# Fitting a minibinder to the helical face of FlgN

The flagellar protein FlgN from Gammaproteobacteria presents a long helical surface where leucines, isoleucines and valines lie among amides and charged side chains. A binder has to cover the greasy parts without burying polar groups that are left with no partner.

Target sequence: MSDQHILELLLADIETAQQLLILLEQEFSALSERDLDALQVLLVKKQPALRTLEQHTAERGQLLLQSNTTADLQGLQQLAARSPLESQLLDSSAQLNSLIEQCQAANLRNGRLIRSNQTSVSSMLNIIRGTDTPSLYDKTGSAASTNKQRPFSQA

Starting binder, 68 residues in three helices: PSEEEMTPEEKLEKKFRELRVKMIQNSVLSYRAQGSDKTAEEIIEEFGGEDLTEEEREEIREFARENQ

Predicted starting complex, target first:
Amino acid sequence: MSDQHILELLLADIETAQQLLILLEQEFSALSERDLDALQVLLVKKQPALRTLEQHTAERGQLLLQSNTTADLQGLQQLAARSPLESQLLDSSAQLNSLIEQCQAANLRNGRLIRSNQTSVSSMLNIIRGTDTPSLYDKTGSAASTNKQRPFSQA
Amino acid sequence: PSEEEMTPEEKLEKKFRELRVKMIQNSVLSYRAQGSDKTAEEIIEEFGGEDLTEEEREEIREFARENQ
């Protein structure tokens, strides 16, 4: 009963993760072409799928706890060892984990690209504005509108 | 400043910043799908978020809290 429900969640999530990989590849293409309207659509489109994957991970964890195992891979392995679904559970878990790792690697690649593009645009803005507003180079996480790039050696 | 008064270059930078925040928010969900215990701060740092504003960082933290 718990083993069947866990398998159903794993199989559904394999499909969702495959769809996410397609979206992440499209995201990379949109970034490479600087098609920011397409990128925005793709980033929003991913969210329901990501929320579903998160929810199903939590549901599988609860089912494992209810079966007196840990809510992790080791717990799944223990449950699977006593299940007629053992090979399906383990194979599906391994496939899903591989897909999620691929999704995360693609997401990190895309994150580096968007940061690089942002930095390039910010640098261009500083050149256009000259020295009047150089605060874009400063880390301003906690400090609003400071003029930190003004050198004291100018005196 | 009003978006109607922004230069094309300023609009472009603002758009990149907004999309970057959204991508980091999606990464929170992705790590949770893996069963990861990473905090919003660890994820922000992984994406090189030292150049994010505190408002942007808080937006990501709030997203992480709301989607727990």

Every structure here is predicted, and every outcome comes from comparing computed interfaces, with nothing measured. Edits always refer to the binder, and the parent is the best design so far.

## Helix 1 and the flanking residues

The first mutant is p.Leu12Arg/p.Asn26Phe/p.Ser27Thr/p.Asn67Thr. Leu12 rests on target Val121, while Asn26, Ser27 and Asn67 hydrogen-bond to target Gln47, Asn107 and Arg51, respectively. It ranks far worse. Thr27 keeps its bond, but Phe26 and Thr67 trade theirs for packing, and Arg12 approaches target Arg34. Lost hydrogen bonds and charge repulsion probably both contribute.

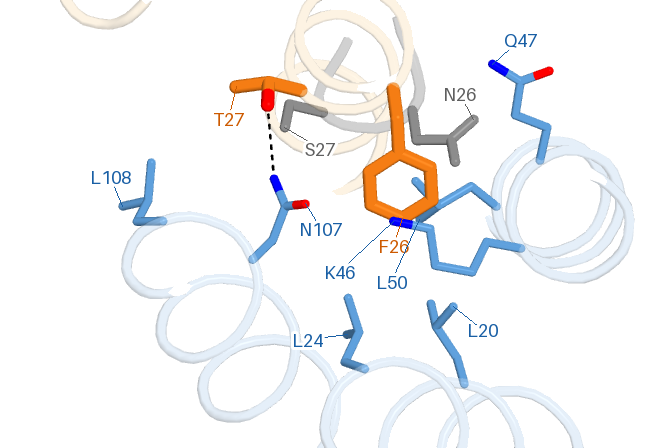
Edits p.Asn26Phe/p.Ser27Thr, with old side chains gray, new ones orange, and target residues including Gln47, Leu50 and Asn107 blue. Only one of the repeated predictions is pictured each time, with dashes for its possible hydrogen bonds; the discussion ignores those that don't recur across predictions.

In p.Glu9Arg/p.Ser27Thr/p.Glu46Ala/p.Phe47Met, the same serine edit joins changes to Glu9, which lies against target Met124, Leu125 and Ile128, and to the helix 2 pair covering target Leu108. Predicted binding is much weaker. The binder cannot be placed reliably, so there are no contacts to explain why.

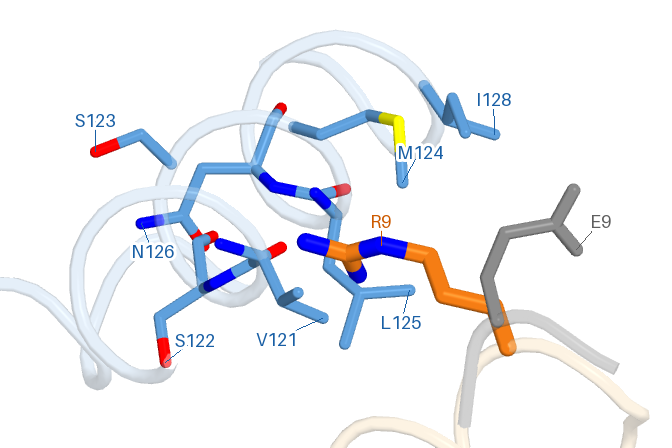
Edit p.Glu9Arg, laid onto the parent's pose, near target Met124, Leu125 and Ile128.

With p.Glu46Lys/p.Asp51Gln, two acids go: Glu46 touches target Leu108, and Asp51 forms a salt bridge with target Arg115. The pair is predicted to be harmful. The binder docks differently, with Lys46 lacking a steady partner and Gln51 grazing target Arg51, Glu54 and Gln55. The shift toward positive charge may disfavor the original placement.

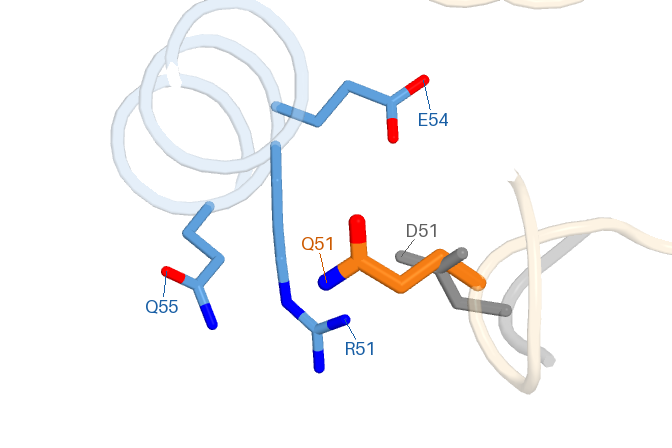
Edit p.Asp51Gln near target Arg51, Glu54 and Gln55, with the old binder laid onto the new pose.

## The hydrophobic patches along helix 1

Next comes p.Phe16Tyr/p.Ser30His. Phe16 sits among target Leu36, Ile114, Asn117, Gln118 and Val121, and Ser30 hydrogen-bonds to target Gln104. This mutant ranks better and becomes the parent. Tyr16 keeps the same neighbors, while His30 reaches target Leu20, Leu24, Leu50, Cys103 and Asn107. The histidine plausibly fills space that serine leaves empty, though neither edit is tested alone.

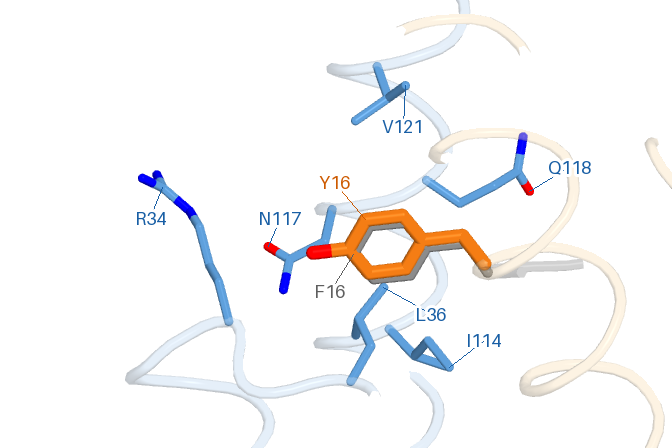
Edit p.Phe16Tyr among target Leu36, Ile114, Asn117 and Val121.

Mutant p.Met23Arg/p.His30Tyr/p.Tyr31Leu/p.Gly48Asp replaces that histidine, along with Met23 on target Leu43, Asn110 and Ile114, Tyr31 bonded to target Gln104, and Gly48 near target Arg115. It is expected to reduce affinity sharply. Asp48 gains a salt bridge and Tyr30 still packs, but Leu31 loses the hydrogen bond and Arg23 leaves Leu43. Burying a charge in place of methionine is a likely cost.

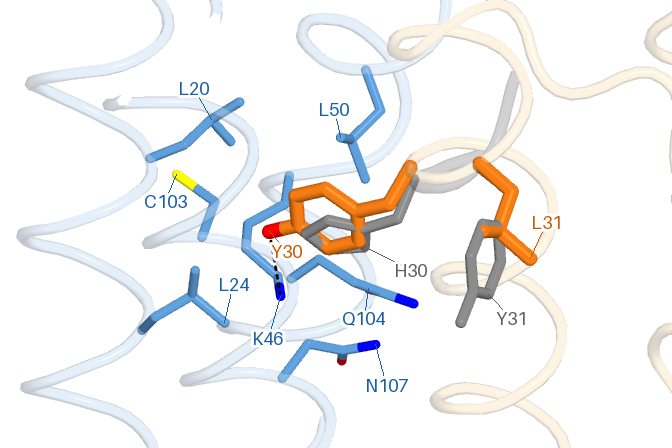
Edits p.His30Tyr/p.Tyr31Leu near target Leu50, Cys103, Gln104 and Asn107.

The edits p.Tyr16Trp/p.Asp51Glu enlarge the ring beside target Leu36 and lengthen the acid paired with target Arg115. Predicted binding is about the same, and the parent stays. Trp16 extends to target Leu31 and Leu39, and Glu51 keeps the bridge. Binder Met23, however, slips off target Leu43 and Asn110, perhaps cancelling the gain.

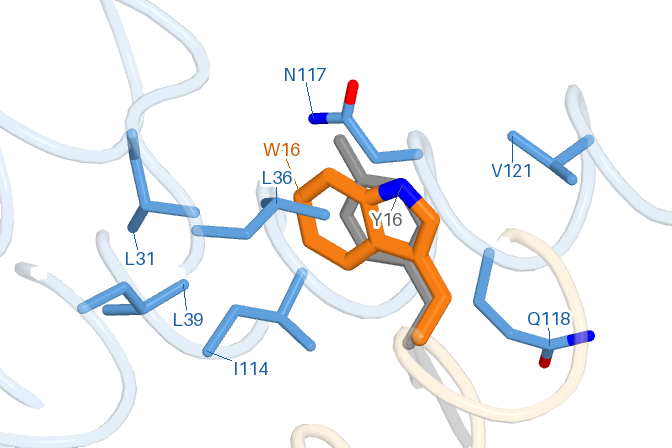
Edit p.Tyr16Trp among target Leu31, Leu36, Leu39 and Ile114.

## The rim around target Arg115

In p.Arg32Tyr/p.Phe47Val, Arg32 starts against target Glu54, and Phe47 against target Leu108 and Gly111. The change is predicted to be harmless, with no gain. Tyr32 still meets Glu54, Val47 makes only glancing contact, and the binder loop loses its salt bridges to target Arg115. This rim appears to tolerate some loosening.

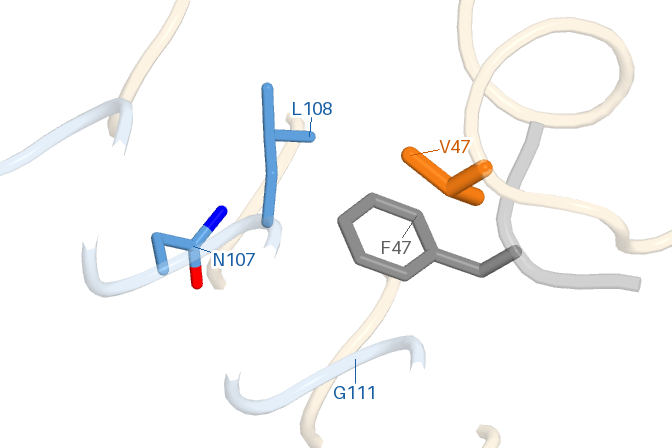
Edit p.Phe47Val beside target Asn107, Leu108 and Gly111.

Mutant p.Glu50Ala/p.Phe63Leu removes a loop acid paired with target Arg115 and a helix 3 ring that skims target Gln47 and Arg51. It ranks worse. Neither new residue holds a steady target contact. Since the previous mutant loses the same bridge without penalty, the contacts do not fully explain this result.

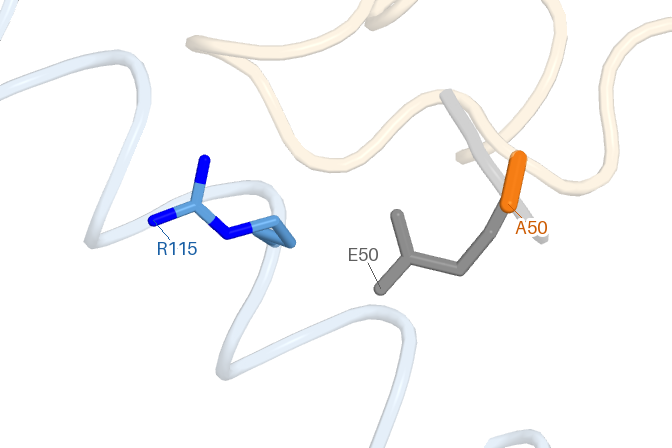
Edit p.Glu50Ala beside target Arg115.

## The middle of helix 1 and its neighbors

The combination p.Tyr16Trp/p.Met23Phe/p.Asp51Glu/p.Arg57Lys revisits the ring by target Leu36 and the acid by target Arg115. It also changes Met23, on target Leu43, Asn110 and Ile114, and Arg57, which has no steady target partner. Predicted binding is stronger, and all four edits pass into the new parent. Phe23 keeps methionine's contacts and adds target Glu27, Asn107 and Gly111, while Trp16 again reaches target Leu31 and Leu39. The edits at 16 and 51 are neutral as a pair and Lys57 stays off the interface, so Phe23 is the likeliest contributor, possibly together with Trp16. Glycine has no side chain, which may leave room for the ring against the target helix.

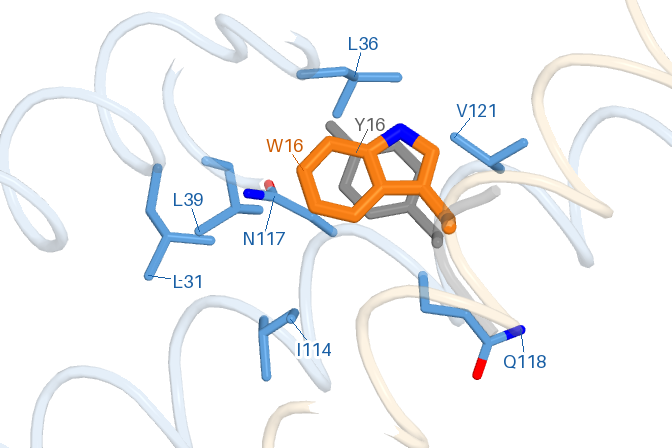
Edit p.Tyr16Trp with target Leu31, Leu36, Leu39 and Val121.

In p.Leu29Tyr/p.Tyr31Thr, the leucine lies across target Leu50 and Arg51, and the tyrosine hydrogen-bonds to target Gln104. The mutant ranks level with the parent. Tyr29 adds contact with target Glu54, while Thr31 hardly reaches Gln104, suggesting that this bond can be spared or compensated.

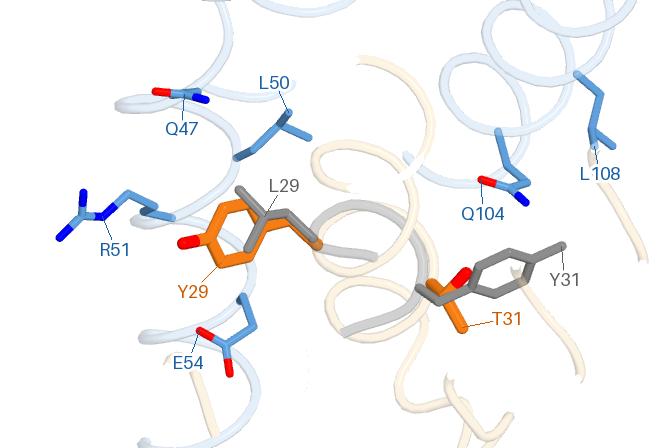
Edits p.Leu29Tyr/p.Tyr31Thr near target Leu50, Arg51, Glu54 and Gln104.

Mutant p.Glu13Gln/p.Tyr31Ala/p.Gln34Thr/p.Phe47Leu alters Glu13, bonded to target Ser122, Tyr31 and Gln34, both bonded to target Gln104, and Phe47, on target Leu108. It is predicted to be very harmful. Gln13 and Thr34 retain their hydrogen bonds, but Gln13 leaves target Val121, and Ala31 and Leu47 largely disengage. Smaller residues at 31 and 47 are tolerated in separate mutants, so the losses may be cumulative.

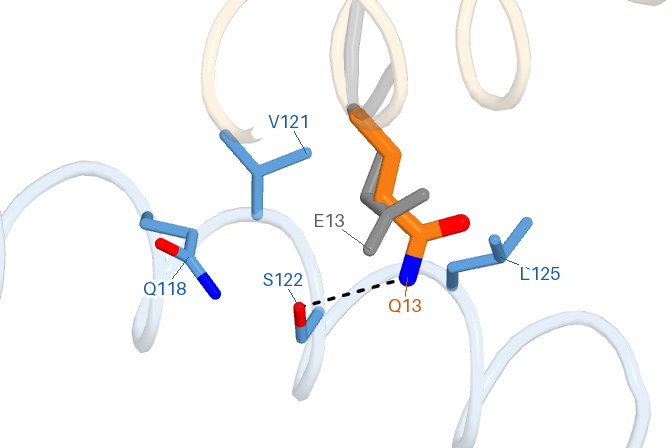
Edit p.Glu13Gln beside target Val121, Ser122 and Leu125.

With p.Lys15Glu/p.Phe23Arg/p.Ser27Ile/p.His30Phe, the rings on target Leu43 and Leu50 change, as do Lys15 and Ser27, which hydrogen-bond to target Gln40 and Asn107. Predicted binding is far weaker. Both bonds vanish, Glu15 sits near target Asp37, and Arg23 retains only target Gly111 and Ile114, although Phe30 still packs. Misplaced charges and lost polar pairing probably combine.

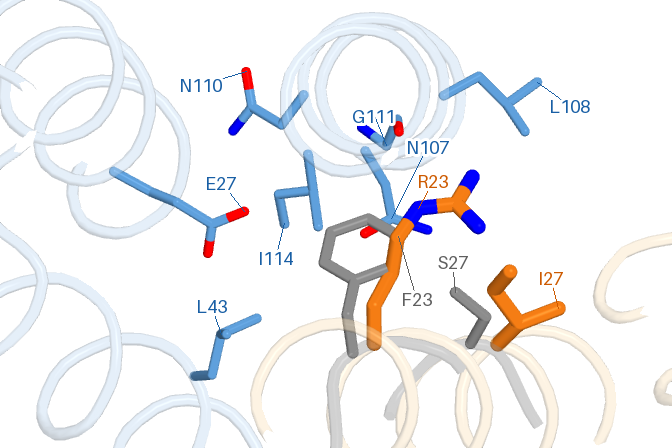
Edits p.Phe23Arg/p.Ser27Ile among target Leu43, Asn107, Gly111 and Ile114.

The pair p.Glu10Asp/p.Leu29Arg shortens the acid bridging to target Arg129 and replaces the leucine on target Leu50 and Arg51. Expected affinity is essentially unchanged. Asp10 keeps the bridge, and Arg29 keeps the packing while pairing with target Glu54, which may offset repulsion from Arg51.

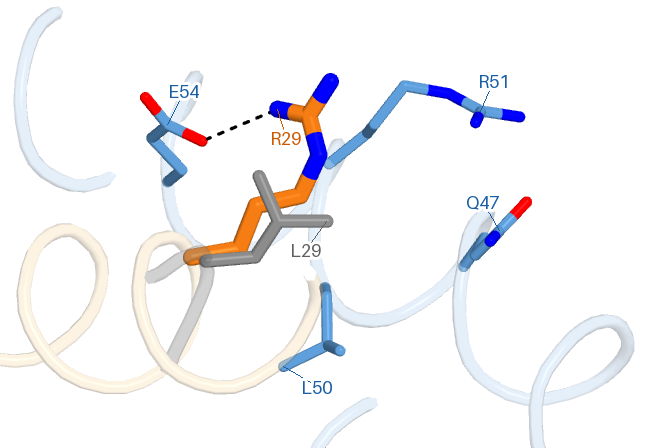
Edit p.Leu29Arg near target Leu50, Arg51 and Glu54.

In p.Glu13Tyr/p.Phe23Asn/p.Tyr31Gln/p.Gln34Leu, the central ring on target Leu43 changes along with the hydrogen-bond partners of target Ser122 and Gln104. This ranks worse. Those bonds disappear, and Asn23 bonds to target Asn107 but no longer reaches Leu43. A small amide seems a poor substitute for the ring's broad surface, though the other edits may share the cost.

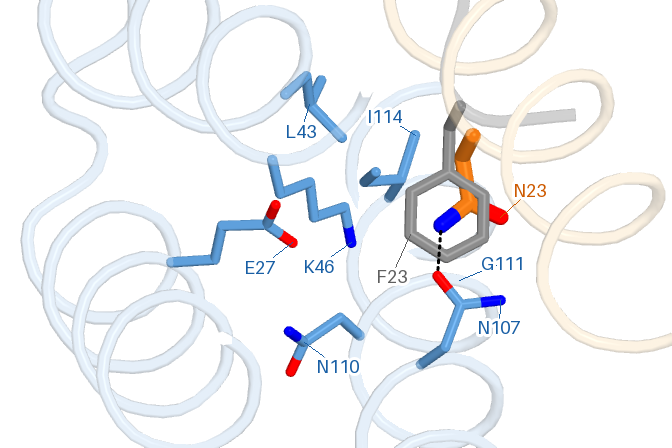
Edit p.Phe23Asn among target Leu43, Asn107 and Ile114.

## The ends of helix 1 and its aromatic positions

Mutant p.His30Leu/p.Ala33Thr changes His30, among target Leu24, Leu50, Cys103 and Asn107, and Ala33, on target Leu53. It is predicted to be harmless but no improvement. Leu30 covers much the same patch, and Thr33 preserves a backbone hydrogen bond to target Thr57. Filling space at 30 may matter more than histidine's particular chemistry.

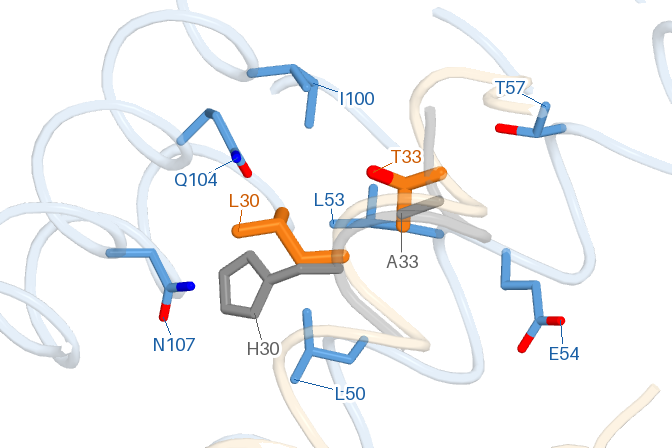
Edits p.His30Leu/p.Ala33Thr near target Leu50, Leu53, Thr57 and Asn107.

At the other end, p.Glu9Ile/p.Glu13Leu replaces Glu9, on target Ile128, and Glu13, which bonds to target Ser122 between Val121 and Leu125. The edits are expected to reduce affinity. The pose changes, putting Ile9 on target Leu36 and Leu13 on target Met124. The glutamates may help specify an alignment that greasy side chains cannot.

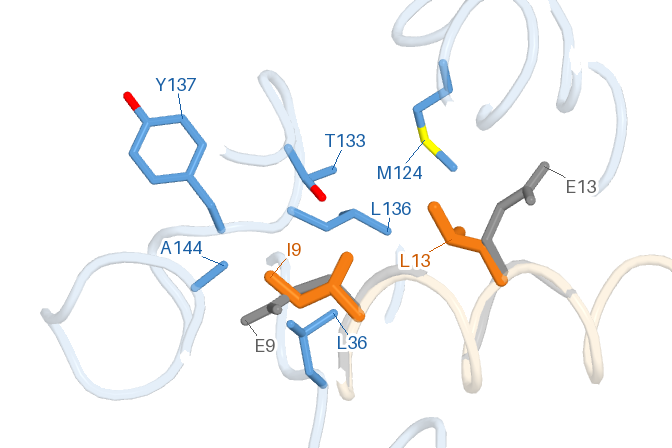
Edits p.Glu9Ile/p.Glu13Leu near target Leu36 and Met124, with the old binder laid onto the new pose.

The set p.Phe23Leu/p.His30Tyr/p.Gln34Arg/p.Glu54Pro alters the rings on target Leu43 and Leu50, the glutamine bonded to target Gln104, and binder Glu54, off the interface in helix 3. Predicted binding is weaker. Tyr30 and Arg34 preserve their predecessors' contacts, but Leu23 misses target Glu27 and Asn107. Reduced packing could be responsible, as could proline disturbing its helix.

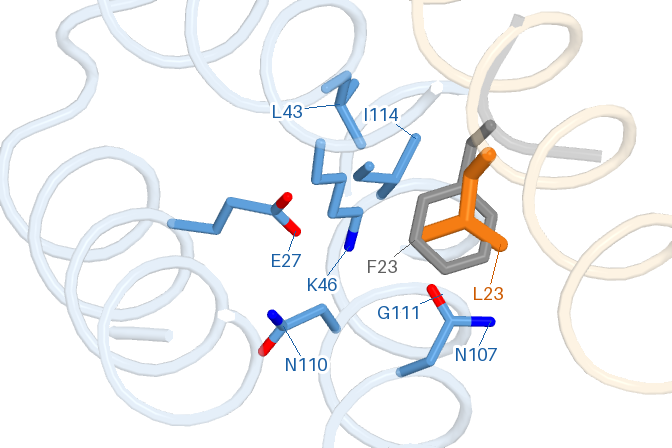
Edit p.Phe23Leu among target Glu27, Leu43, Asn107 and Ile114.

In p.Trp16Phe/p.Val21Ile/p.Gln34Leu/p.Asn67Ala, Trp16 spans the patch around target Leu36, Val21 has no steady target contact, and Gln34 and Asn67 bond to target Gln104 and Arg51. The mutant ranks worse. Phe16 falls short of target Leu31, Arg34 and Leu39, Ile21 stays uninvolved, and both hydrogen bonds go. Either the smaller ring or the missing bonds could account for it.

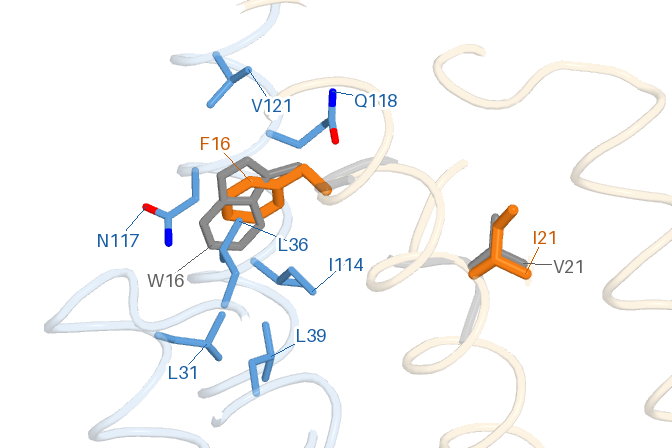
Edits p.Trp16Phe/p.Val21Ile with target Leu31, Leu36, Leu39 and Ile114.

## The whole interface

The best design carries p.Phe16Trp/p.Met23Phe/p.Ser30His/p.Asp51Glu/p.Arg57Lys. It ranks far better than the start, and its interface is predicted with confidence.

Final sequence: PSEEEMTPEEKLEKKWRELRVKFIQNSVLHYRAQGSDKTAEEIIEEFGGEELTEEEKEEIREFARENQ

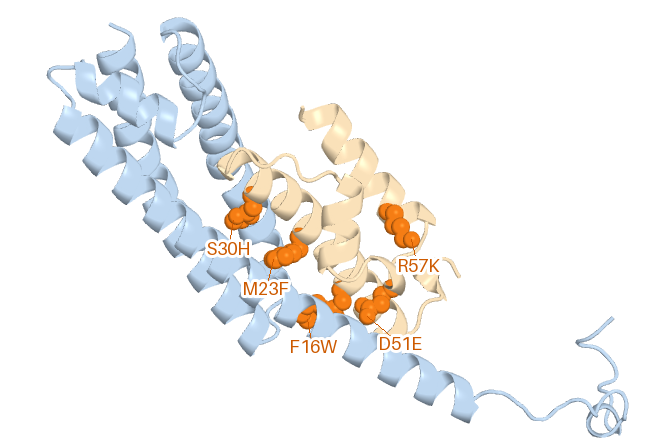
The final complex, with the target pale blue, the binder pale orange, and side chains that differ from the start as orange spheres.

The predictions favor an interface carried by binder helix 1, with tryptophan at 16, phenylalanine at 23, and a medium-sized residue such as histidine or leucine at 30. Spaced seven apart, these side chains line one face of the helix. Around them, the favored designs keep binder Glu13, Lys15, Asn26, Ser27 and Asn67 as hydrogen-bond partners. Binder positions 10, 29, 32 and 33 accept the substitutions tried, while the value of the loop's salt bridges to target Arg115 is less certain.

The predictions argue against arginine or smaller side chains at binder position 23, like charges beside target Arg34 or Asp37, hydrophobic replacement of both binder Glu9 and Glu13, and trimming several rim contacts at once. Every mutant combines edits, so these preferences are inferred from patterns and remain unproven for any single residue.